The target is a bacterial ArsR family transcriptional regulator.

Target sequence: MTNTLNSIFQALSDPTRRRILQMLNEGDKSAGEIASAFHISAPSVSHHLSVLKNANLVTTTRIGQSIVYSLNTTVMQELLGVMMELFKVDKSTSDPSTFDAGETTDERESNANDTL

Starting antibody Fv, numbered sequentially along each chain: VH: EVQLVQSGAEVKKPGESLKISCKGSGYSFNIFLVAWVRQMPGKGLEWMGMIDFVDSDIRYSPSFQGQVTISADKSITTAYLQWSSLKASDTAMYYCARDDGVYDYGLPYWGQGTLVTVSS VL: DIVMTQTPLSSPVTLGQPASISCRSSQSLLHSNGNTYLSWLQQRPGQPPRLLIYKVSNRASGVPDRFSGSGAGTDFTLKISRVEAEDVGVYYCMQDVQEPDTFGGGTKVEIK

Predicted starting complex, target first:
């Protein structure tokens, strides 16, 4: 119930949270390890992680006395699918007859903006 | 320096409620867990449960589930342990402890303890 | 629950002599990440517990090197190479590989 599309977009609206997700894509980390990487106060990192977890974009596992954050790859894949559907990326490129305007080769402009 | 300061000793009667506190200081706010540990008079240590200050996730030992309530106020970096109805068998020393926050170093920080005495 | 069994229950020691405390767990304390989650705590009379050793053999900050830990799997040992008067107290092993965290019953070290 906390994985509504609105909550995911709201969680992603902040550049710090997007950067946290990028860091977790590189490997699992504790909240303290994440806080060490930012010049932002620890209360702010705690808030960001709570927002990400409530949106189910991250998961946590207790290992010893540490709480370790991991990227929720299932939700990320679902989000990418939703984004492709919203913008018709996978189809649609359409009607060949409308593109006969002598375009050279490949119009791959759509992949230039692919960021998380 | 990280410090955990617990509330003072309590003398209570059976059936009374009680809430004791564990206040943290230092610069690692709200990115750690706090565990509660009971020590009955003359006995060893028992893990009661923990709270993660990041998202307020709470976990209880099965022996204490439903017997106590763990909570926190993140705005003042304080964890709580609470009974709705004390029993004489709740007479014990109660410690809070917390992890490093950054590294996997176990429970390096311990409060001074709160002695709770429940007698009729 | 993982049961932690300590021996001996009491260890009277002459000053300057070694002490050795054993801890055995009912299940392996090895986690899939390769770490073994066994800690040793010291509780001096009238004081809160103090972390001595984490992950089997790592001394916590400020712990003298006369304390050493060893072991693997289910069998662990804390050694004090030369017992000093300040080492009097109760020592606990603890596992935190699996909830609930559990402690050994304690070993009292005292000067005879």
């Amino acid at each position: 119930m906390t994985n509504t599309l609105n909550s995911i977009f709201q969680a992603l609206s902040d550049p710090t949270r997007r950067r946290i997700l990028q860091m977790l894509n590189e490997g699992d980390k504790s909240a303290g390890e994440i806080a060490s990487a930012f010049h932002i106060s620890a209360p702010s990192v705690s808030h960001h992680l709570s927002v990400l977890k409530n949106a189910n974009l991250v998961t946590t596992t207790r290992i010893g006395q540490s709480i370790v954050y991991s990227l929720n790859t299932t939700v990320m894949q679902e989000l990418l699918g939703v984004m492709m559907e919203l913008f018709k990326v996978d189809k649609s490129t359409s009607d060949p007859s409308t593109f006969d305007a002598g375009e050279t080769t490949d119009e791959r402009e759509s992949n230039a903006n692919d960021t998380l | 320096e990280v410090q955990l300061v617990q509330s003072g000793a309590e003398v209570k009667k059976p059936g009374e409620s009680l809430k004791i506190s564990c206040k943290g200081s230092g610069y690692s706010f709200n990115i750690f867990l706090v565990a509660w540990v009971r020590q009955m008079p003359g006995k060893g240590l028992e893990w009661m449960g923990m709270i993660d200050f990041v998202d307020s996730d709470i976990r209880y030992s099965p022996s204490f589930q439903g017997q106590v309530t763990i909570s926190a106020d993140k705005s003042i970096t304080t964890a709580y342990l609470q009974w709705s109805s004390l029993k004489a068998s709740d007479t014990a020393m109660y410690y809070c402890a917390r992890d490093d926050g950054v590294y996997d170093y176990g429970l390096p920080y311990w409060g001074q303890g709160t002695l709770v005495t429940v007698s009729s | 629950d993982i049961v932690m069994t300590q021996t001996p229950l009491s260890s009277p020691v002459t000053l300057g002599q070694p002490a050795s405390i054993s801890c055995r767990s009912s299940q392996s304390l090895l986690h899939s990440n390769g770490n073994t989650y066994l800690s040793w705590l010291q509780q001096r009379p009238g004081q809160p517990p103090r972390l001595l050793i984490y992950k089997v053999s790592n001394r916590a900050s400020g712990v003298p090197d006369r304390f050493s830990g060893s072991g693997a799997g289910t069998d662990f040992t804390l050694k004090i190479s030369r017992v000093e008067a300040e080492d009097v107290g109760v020592y606990y092993c603890m596992q935190d590989v699996q909830e609930p965290d559990t402690f050994g019953g304690g070993t009292k070290v005292e000067i005879k």

All structures and outcomes here are computed predictions, and none has been measured experimentally.

## Step 1: R59W and M94Y

Problem: Heavy-chain Arg59 has no steady target contact, and light-chain Met94 only grazes target Gln65. With the starting design as the reference, what do R59W and M94Y do together?

Solution: The pair is predicted to be neutral and is not kept. Trp59 rests against target Ile67 and Tyr94 hydrogen-bonds to target Gln65, but packing lost elsewhere may offset these gains.

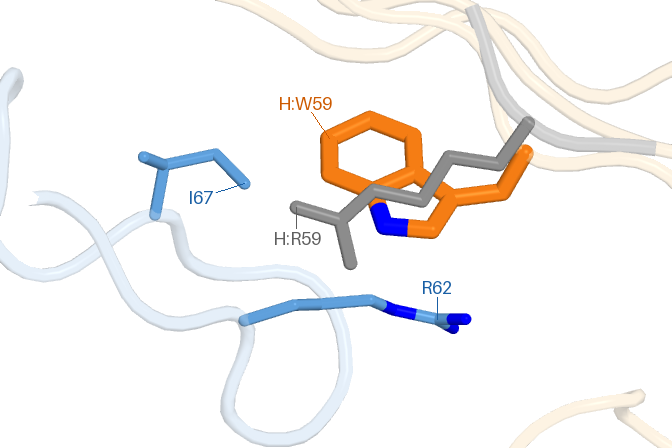
Heavy-chain R59W near target Arg62 and Ile67, with the old side chain gray, the new one orange and target residues blue. In every panel, a dashed line is a polar contact in that particular model; the discussion ignores those that don't recur across predictions.

## Step 2: M50Y and E99Y

Problem: Heavy-chain Met50 brushes target Arg62, while light-chain Glu99 lies against that arginine and forms a salt bridge with it. How do M50Y and E99Y fare?

Solution: They are predicted to be severely damaging and are dropped. No reliable pose emerges. Losing the salt bridge is a plausible cause, though this step cannot separate the two mutations.

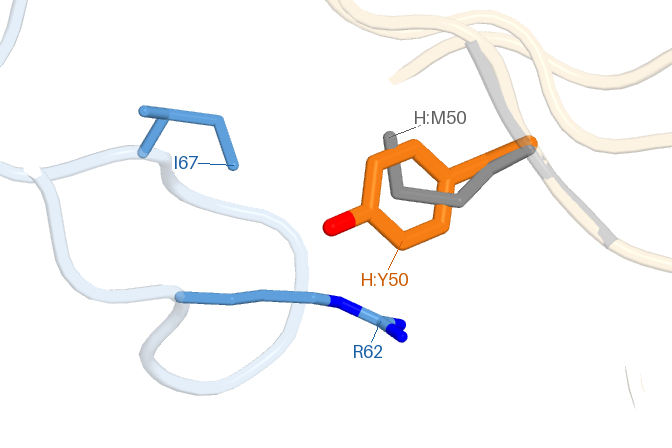
Heavy-chain M50Y, overlaid on the reference pose, with target Arg62 and Ile67.

## Step 3: E99G

Problem: What happens when light-chain E99G alone removes the side chain that pairs with target Arg62?

Solution: This mutation is predicted to be strongly deleterious, so Glu99 stays. The antibody can no longer be placed with confidence, suggesting that the acidic side chain helps anchor it to the arginine.

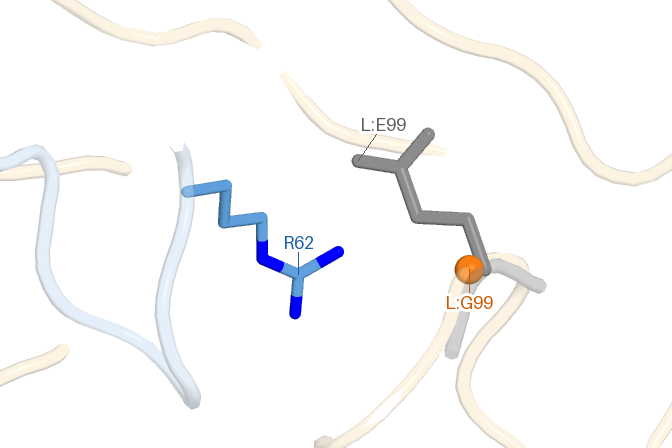
Light-chain E99G, overlaid on the reference pose, with target Arg62.

## Step 4: R59F and G101L

Problem: Heavy-chain Arg59 lacks a steady partner, and heavy-chain Gly101, in CDR-H3, shares a backbone-to-backbone hydrogen bond with target Gly32. What follows from R59F with G101L?

Solution: The combination is predicted to be highly damaging and is discarded. It yields no dependable pose. Since position 59 accepts an aromatic residue in step 1, suspicion falls on leucine, which may distort the loop.

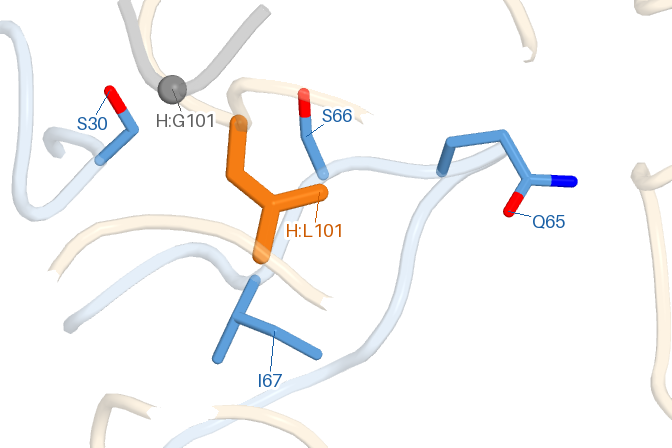
Heavy-chain G101L, overlaid on the reference pose, with target Ser30, Gln65, Ser66 and Ile67.

## Step 5: L33T and Y37E

Problem: Heavy-chain Leu33 touches target Gln65 and Ile67, and light-chain Tyr37 touches target Ile63 and Gly64. What is the effect of the more polar L33T and Y37E?

Solution: Together they are predicted to be tolerated, leaving the reference unchanged. Thr33 still meets target Ile67, and Glu37 still meets target Gly64. New contacts elsewhere, including a hydrogen bond from heavy-chain Asp104 to the target Gln65 backbone, may compensate for the reduced packing.

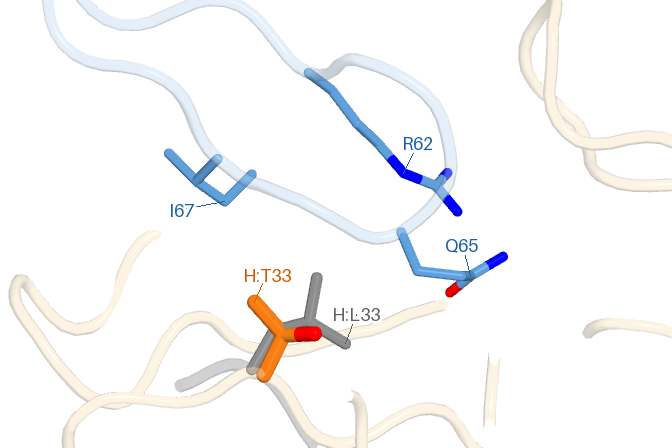
Heavy-chain L33T with target Arg62, Gln65 and Ile67.

## Step 6: D96T

Problem: Light-chain Asp96, in CDR-L3, sits against target Gly64 and Gln65 and hydrogen-bonds to the latter. How does D96T compare?

Solution: Threonine is predicted to be strongly deleterious and is not adopted. No trustworthy pose is found. Its branched, uncharged side chain probably cannot reproduce the fit of aspartate against this target loop.

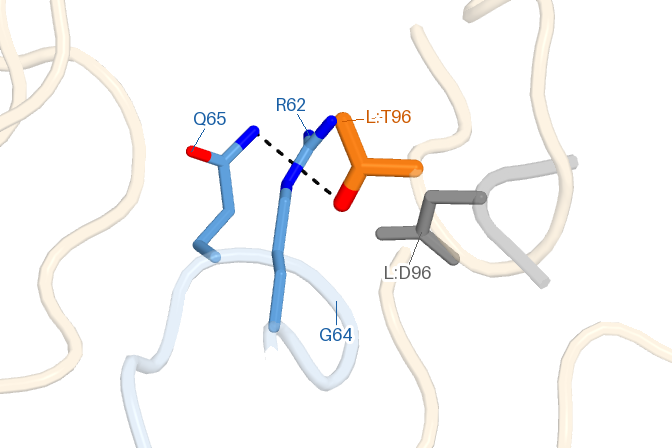
Light-chain D96T with target Arg62, Gly64 and Gln65.

## Step 7: Y103K

Problem: Heavy-chain Tyr103, in CDR-H3, makes only glancing contact with target Ser66. What does Y103K do?

Solution: The mutation is predicted to be beneficial and enters the reference. Lys103 has no steady target partner, and heavy-chain Ile31 loses contact with target Ala42. The contacts do not explain the gain.

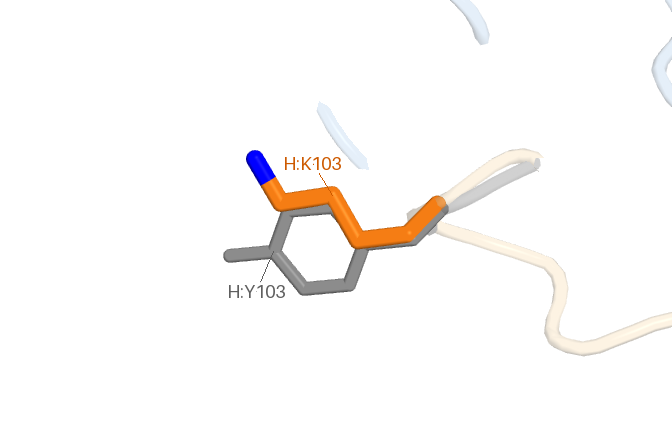
Heavy-chain Y103K, with no target residue close enough to draw.

## Step 8: G101P

Problem: Heavy-chain Gly101 still bonds to the backbone of target Gly32. What happens when G101P restricts this position?

Solution: Proline is predicted to be deleterious, and glycine stays. Pro101 keeps that bond and adds a backbone hydrogen bond to target Ser30, while heavy-chain Val102 loses its own to that serine. The loop may need the flexibility of glycine.

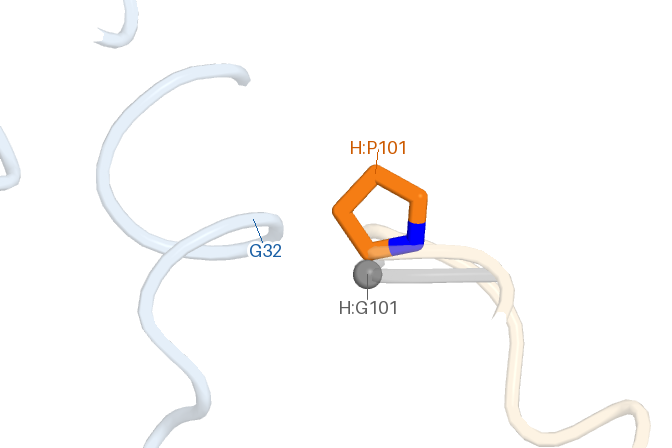
Heavy-chain G101P with target Gly32.

## Step 9: D96G

Problem: Light-chain D96G removes the side chain that touches target Gly64 and hydrogen-bonds to target Gln65. What is the result?

Solution: The change is predicted to be damaging and is set aside. Gly96 forms a backbone-to-backbone hydrogen bond with target Gly64, which apparently cannot replace the packing and polar contact of aspartate.

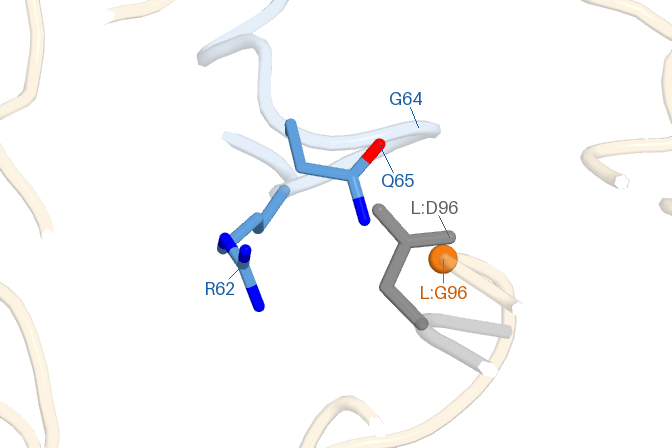
Light-chain D96G with target Arg62, Gly64 and Gln65.

## Step 10: G101T and D96N

Problem: Heavy-chain Gly101 bonds to target Gly32, and light-chain Asp96 engages target Gly64 and Gln65. How does the design respond to G101T with D96N?

Solution: This pair is predicted to be severely deleterious, so the reference stands. There is no reliable pose to inspect. Asparagine keeps roughly the shape of aspartate without its charge, and threonine adds branching in CDR-H3; either or both could be responsible.

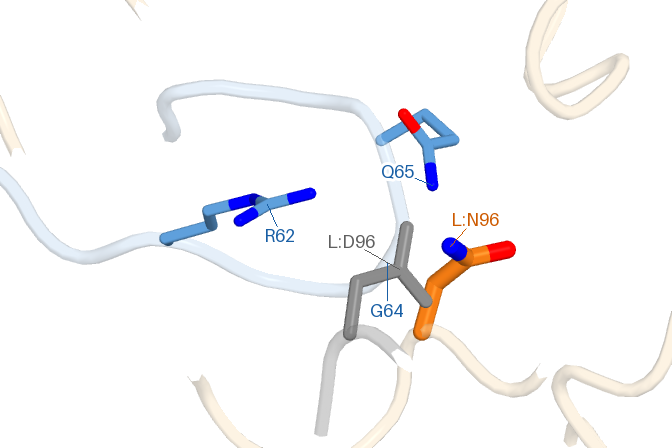
Light-chain D96N with target Arg62, Gly64 and Gln65.

## Step 11: N30L and G101Y

Problem: Through their backbones, heavy-chain Asn30 hydrogen-bonds to target Ser46 and heavy-chain Gly101 to target Gly32. What comes of N30L with G101Y?

Solution: The two are predicted to be damaging in combination and are not retained. Both hydrogen bonds give way to packing, Leu30 against target Pro43 and Tyr101 against target Gly32. Heavy-chain Val102 also loses its contacts. A displaced CDR-H3 would fit the earlier Gly101 results, although N30L may contribute.

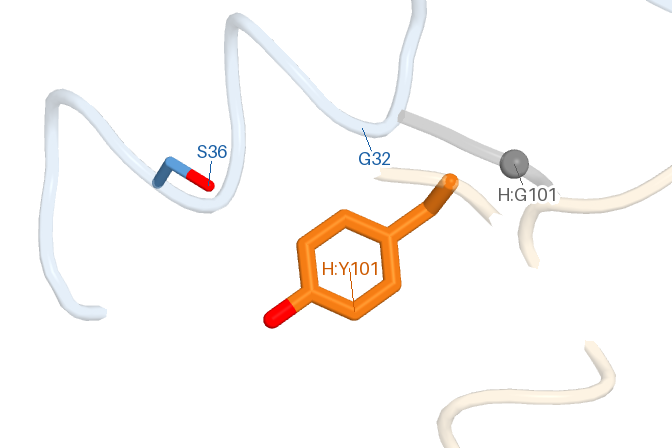
Heavy-chain G101Y with target Gly32 and Ser36.

## Step 12: D99Q and H31V

Problem: Heavy-chain Asp99 rests on target Gln65, and light-chain His31 on target Ile63. Do D99Q and H31V make a difference?

Solution: Their joint effect is predicted to be neutral, and neither is carried forward. Gln99 maintains its contact, Val31 scarcely reaches target Ile63, and heavy-chain Val102 loses its bond to target Ser30. Neither that bond nor the two original side chains appear essential.

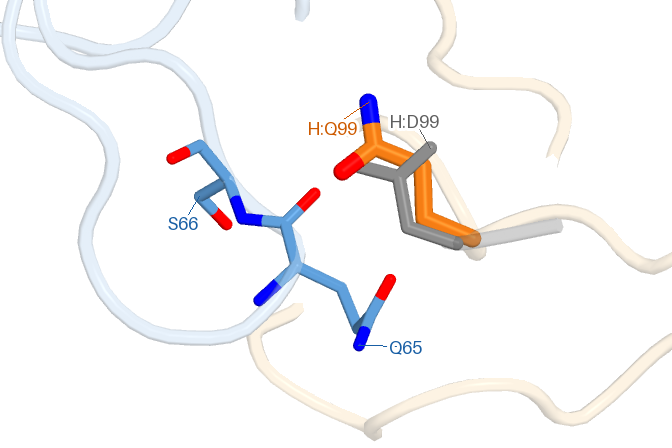
Heavy-chain D99Q with target Gln65 and Ser66.

## Step 13: G101R

Problem: Heavy-chain G101R puts a long, charged side chain where glycine bonds to the target Gly32 backbone. How does it fare?

Solution: Arginine is predicted to be deleterious and is rejected. The bond survives, while that between heavy-chain Val102 and target Ser30 disappears. Step 12 tolerates the same loss, so a preference for the small size or flexibility of glycine is the likelier explanation.

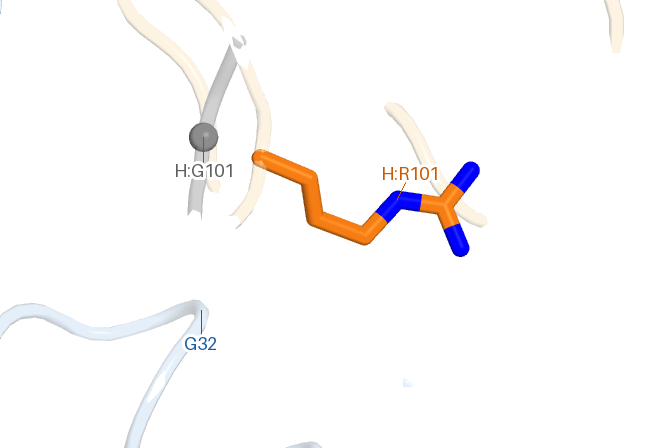
Heavy-chain G101R with target Gly32.

## Step 14: F29S

Problem: Heavy-chain Phe29, in CDR-H1, lies against Ala42 in a target helix. What does the much smaller side chain of F29S do?

Solution: Serine is predicted to be advantageous and joins Y103K in the reference. Ser29 still touches target Ala42, heavy-chain Ile31 regains contact there, and light-chain Asp96 adds a backbone bond to target Gly64. Heavy-chain Asn30, Gly101 and Val102 lose their backbone bonds to the target. Removing the ring may let the loops settle into a better overall fit.

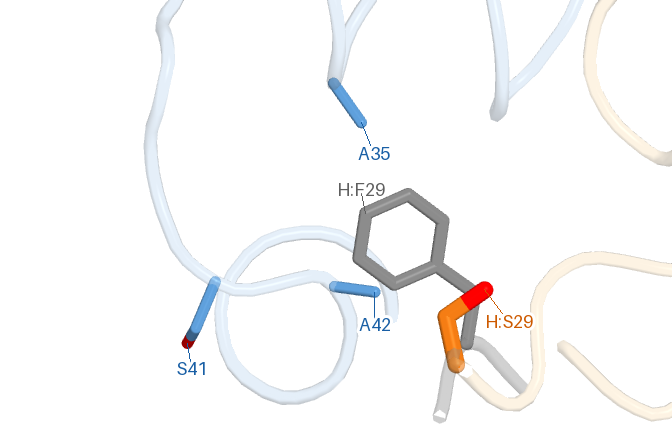
Heavy-chain F29S with target Ala35, Ser41 and Ala42.

## Step 15: D99S and V97L

Problem: Heavy-chain Asp99 now only skims target Gln65, and light-chain Val97 has no steady target contact. What do D99S and V97L bring?

Solution: The pair is predicted to be beneficial, and both mutations are kept. Neither position gains a contact, but heavy-chain Asp104 now leans on target Gln65 and hydrogen-bonds to its backbone. The benefit may be indirect and cannot be assigned to either mutation alone.

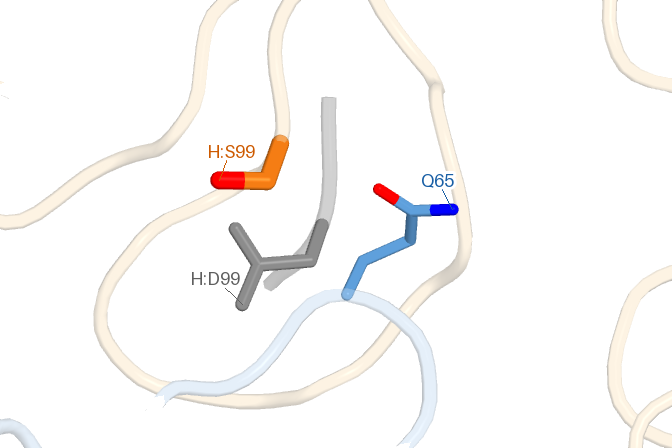
Heavy-chain D99S with target Gln65.

## What the predictions favor

The best design carries heavy-chain F29S, D99S and Y103K with light-chain V97L. It is predicted to be far better than the start, with moderate confidence in its modelled interface.

Final sequence: VH: EVQLVQSGAEVKKPGESLKISCKGSGYSSNIFLVAWVRQMPGKGLEWMGMIDFVDSDIRYSPSFQGQVTISADKSITTAYLQWSSLKASDTAMYYCARSDGVKDYGLPYWGQGTLVTVSS VL: DIVMTQTPLSSPVTLGQPASISCRSSQSLLHSNGNTYLSWLQQRPGQPPRLLIYKVSNRASGVPDRFSGSGAGTDFTLKISRVEAEDVGVYYCMQDLQEPDTFGGGTKVEIK

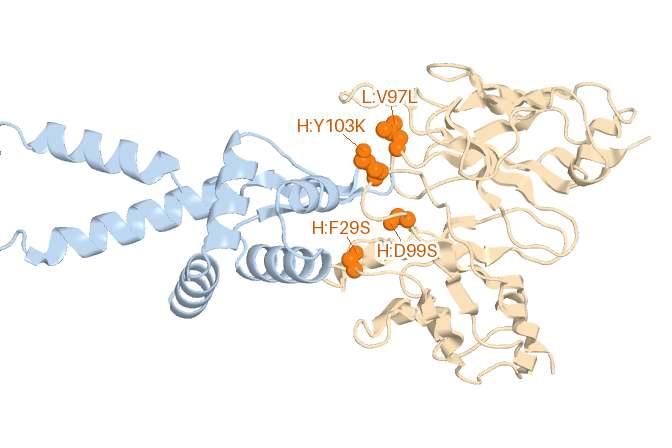
The final complex, with the target pale blue, the binder pale orange and side chains that differ from the start as orange spheres.

The predictions favor an acidic CDR-L3 facing target Arg62 to Gln65. Light-chain Glu99 pairs with target Arg62, light-chain Asp96 hydrogen-bonds to target Gln65, and single mutations support keeping both. Light-chain Asp101 engages both target residues, heavy-chain Asp104 bonds to the target Gln65 backbone, and heavy-chain Asp55 and Asp57 pair with target Lys53, though no step varies these four acids.

The surrounding packing looks more forgiving: heavy-chain Leu33 and light-chain His31 and Tyr37 accept the replacements tried. Nonpolar heavy-chain Ile31 and Leu107 cover the target helices and target Gln65, respectively. Elsewhere in the heavy chain, the predictions prefer a small serine at 29, glycine at 101 and lysine over tyrosine at 103. They disfavor removing the light-chain acids at 96 and 99, or adding a side chain at heavy-chain 101.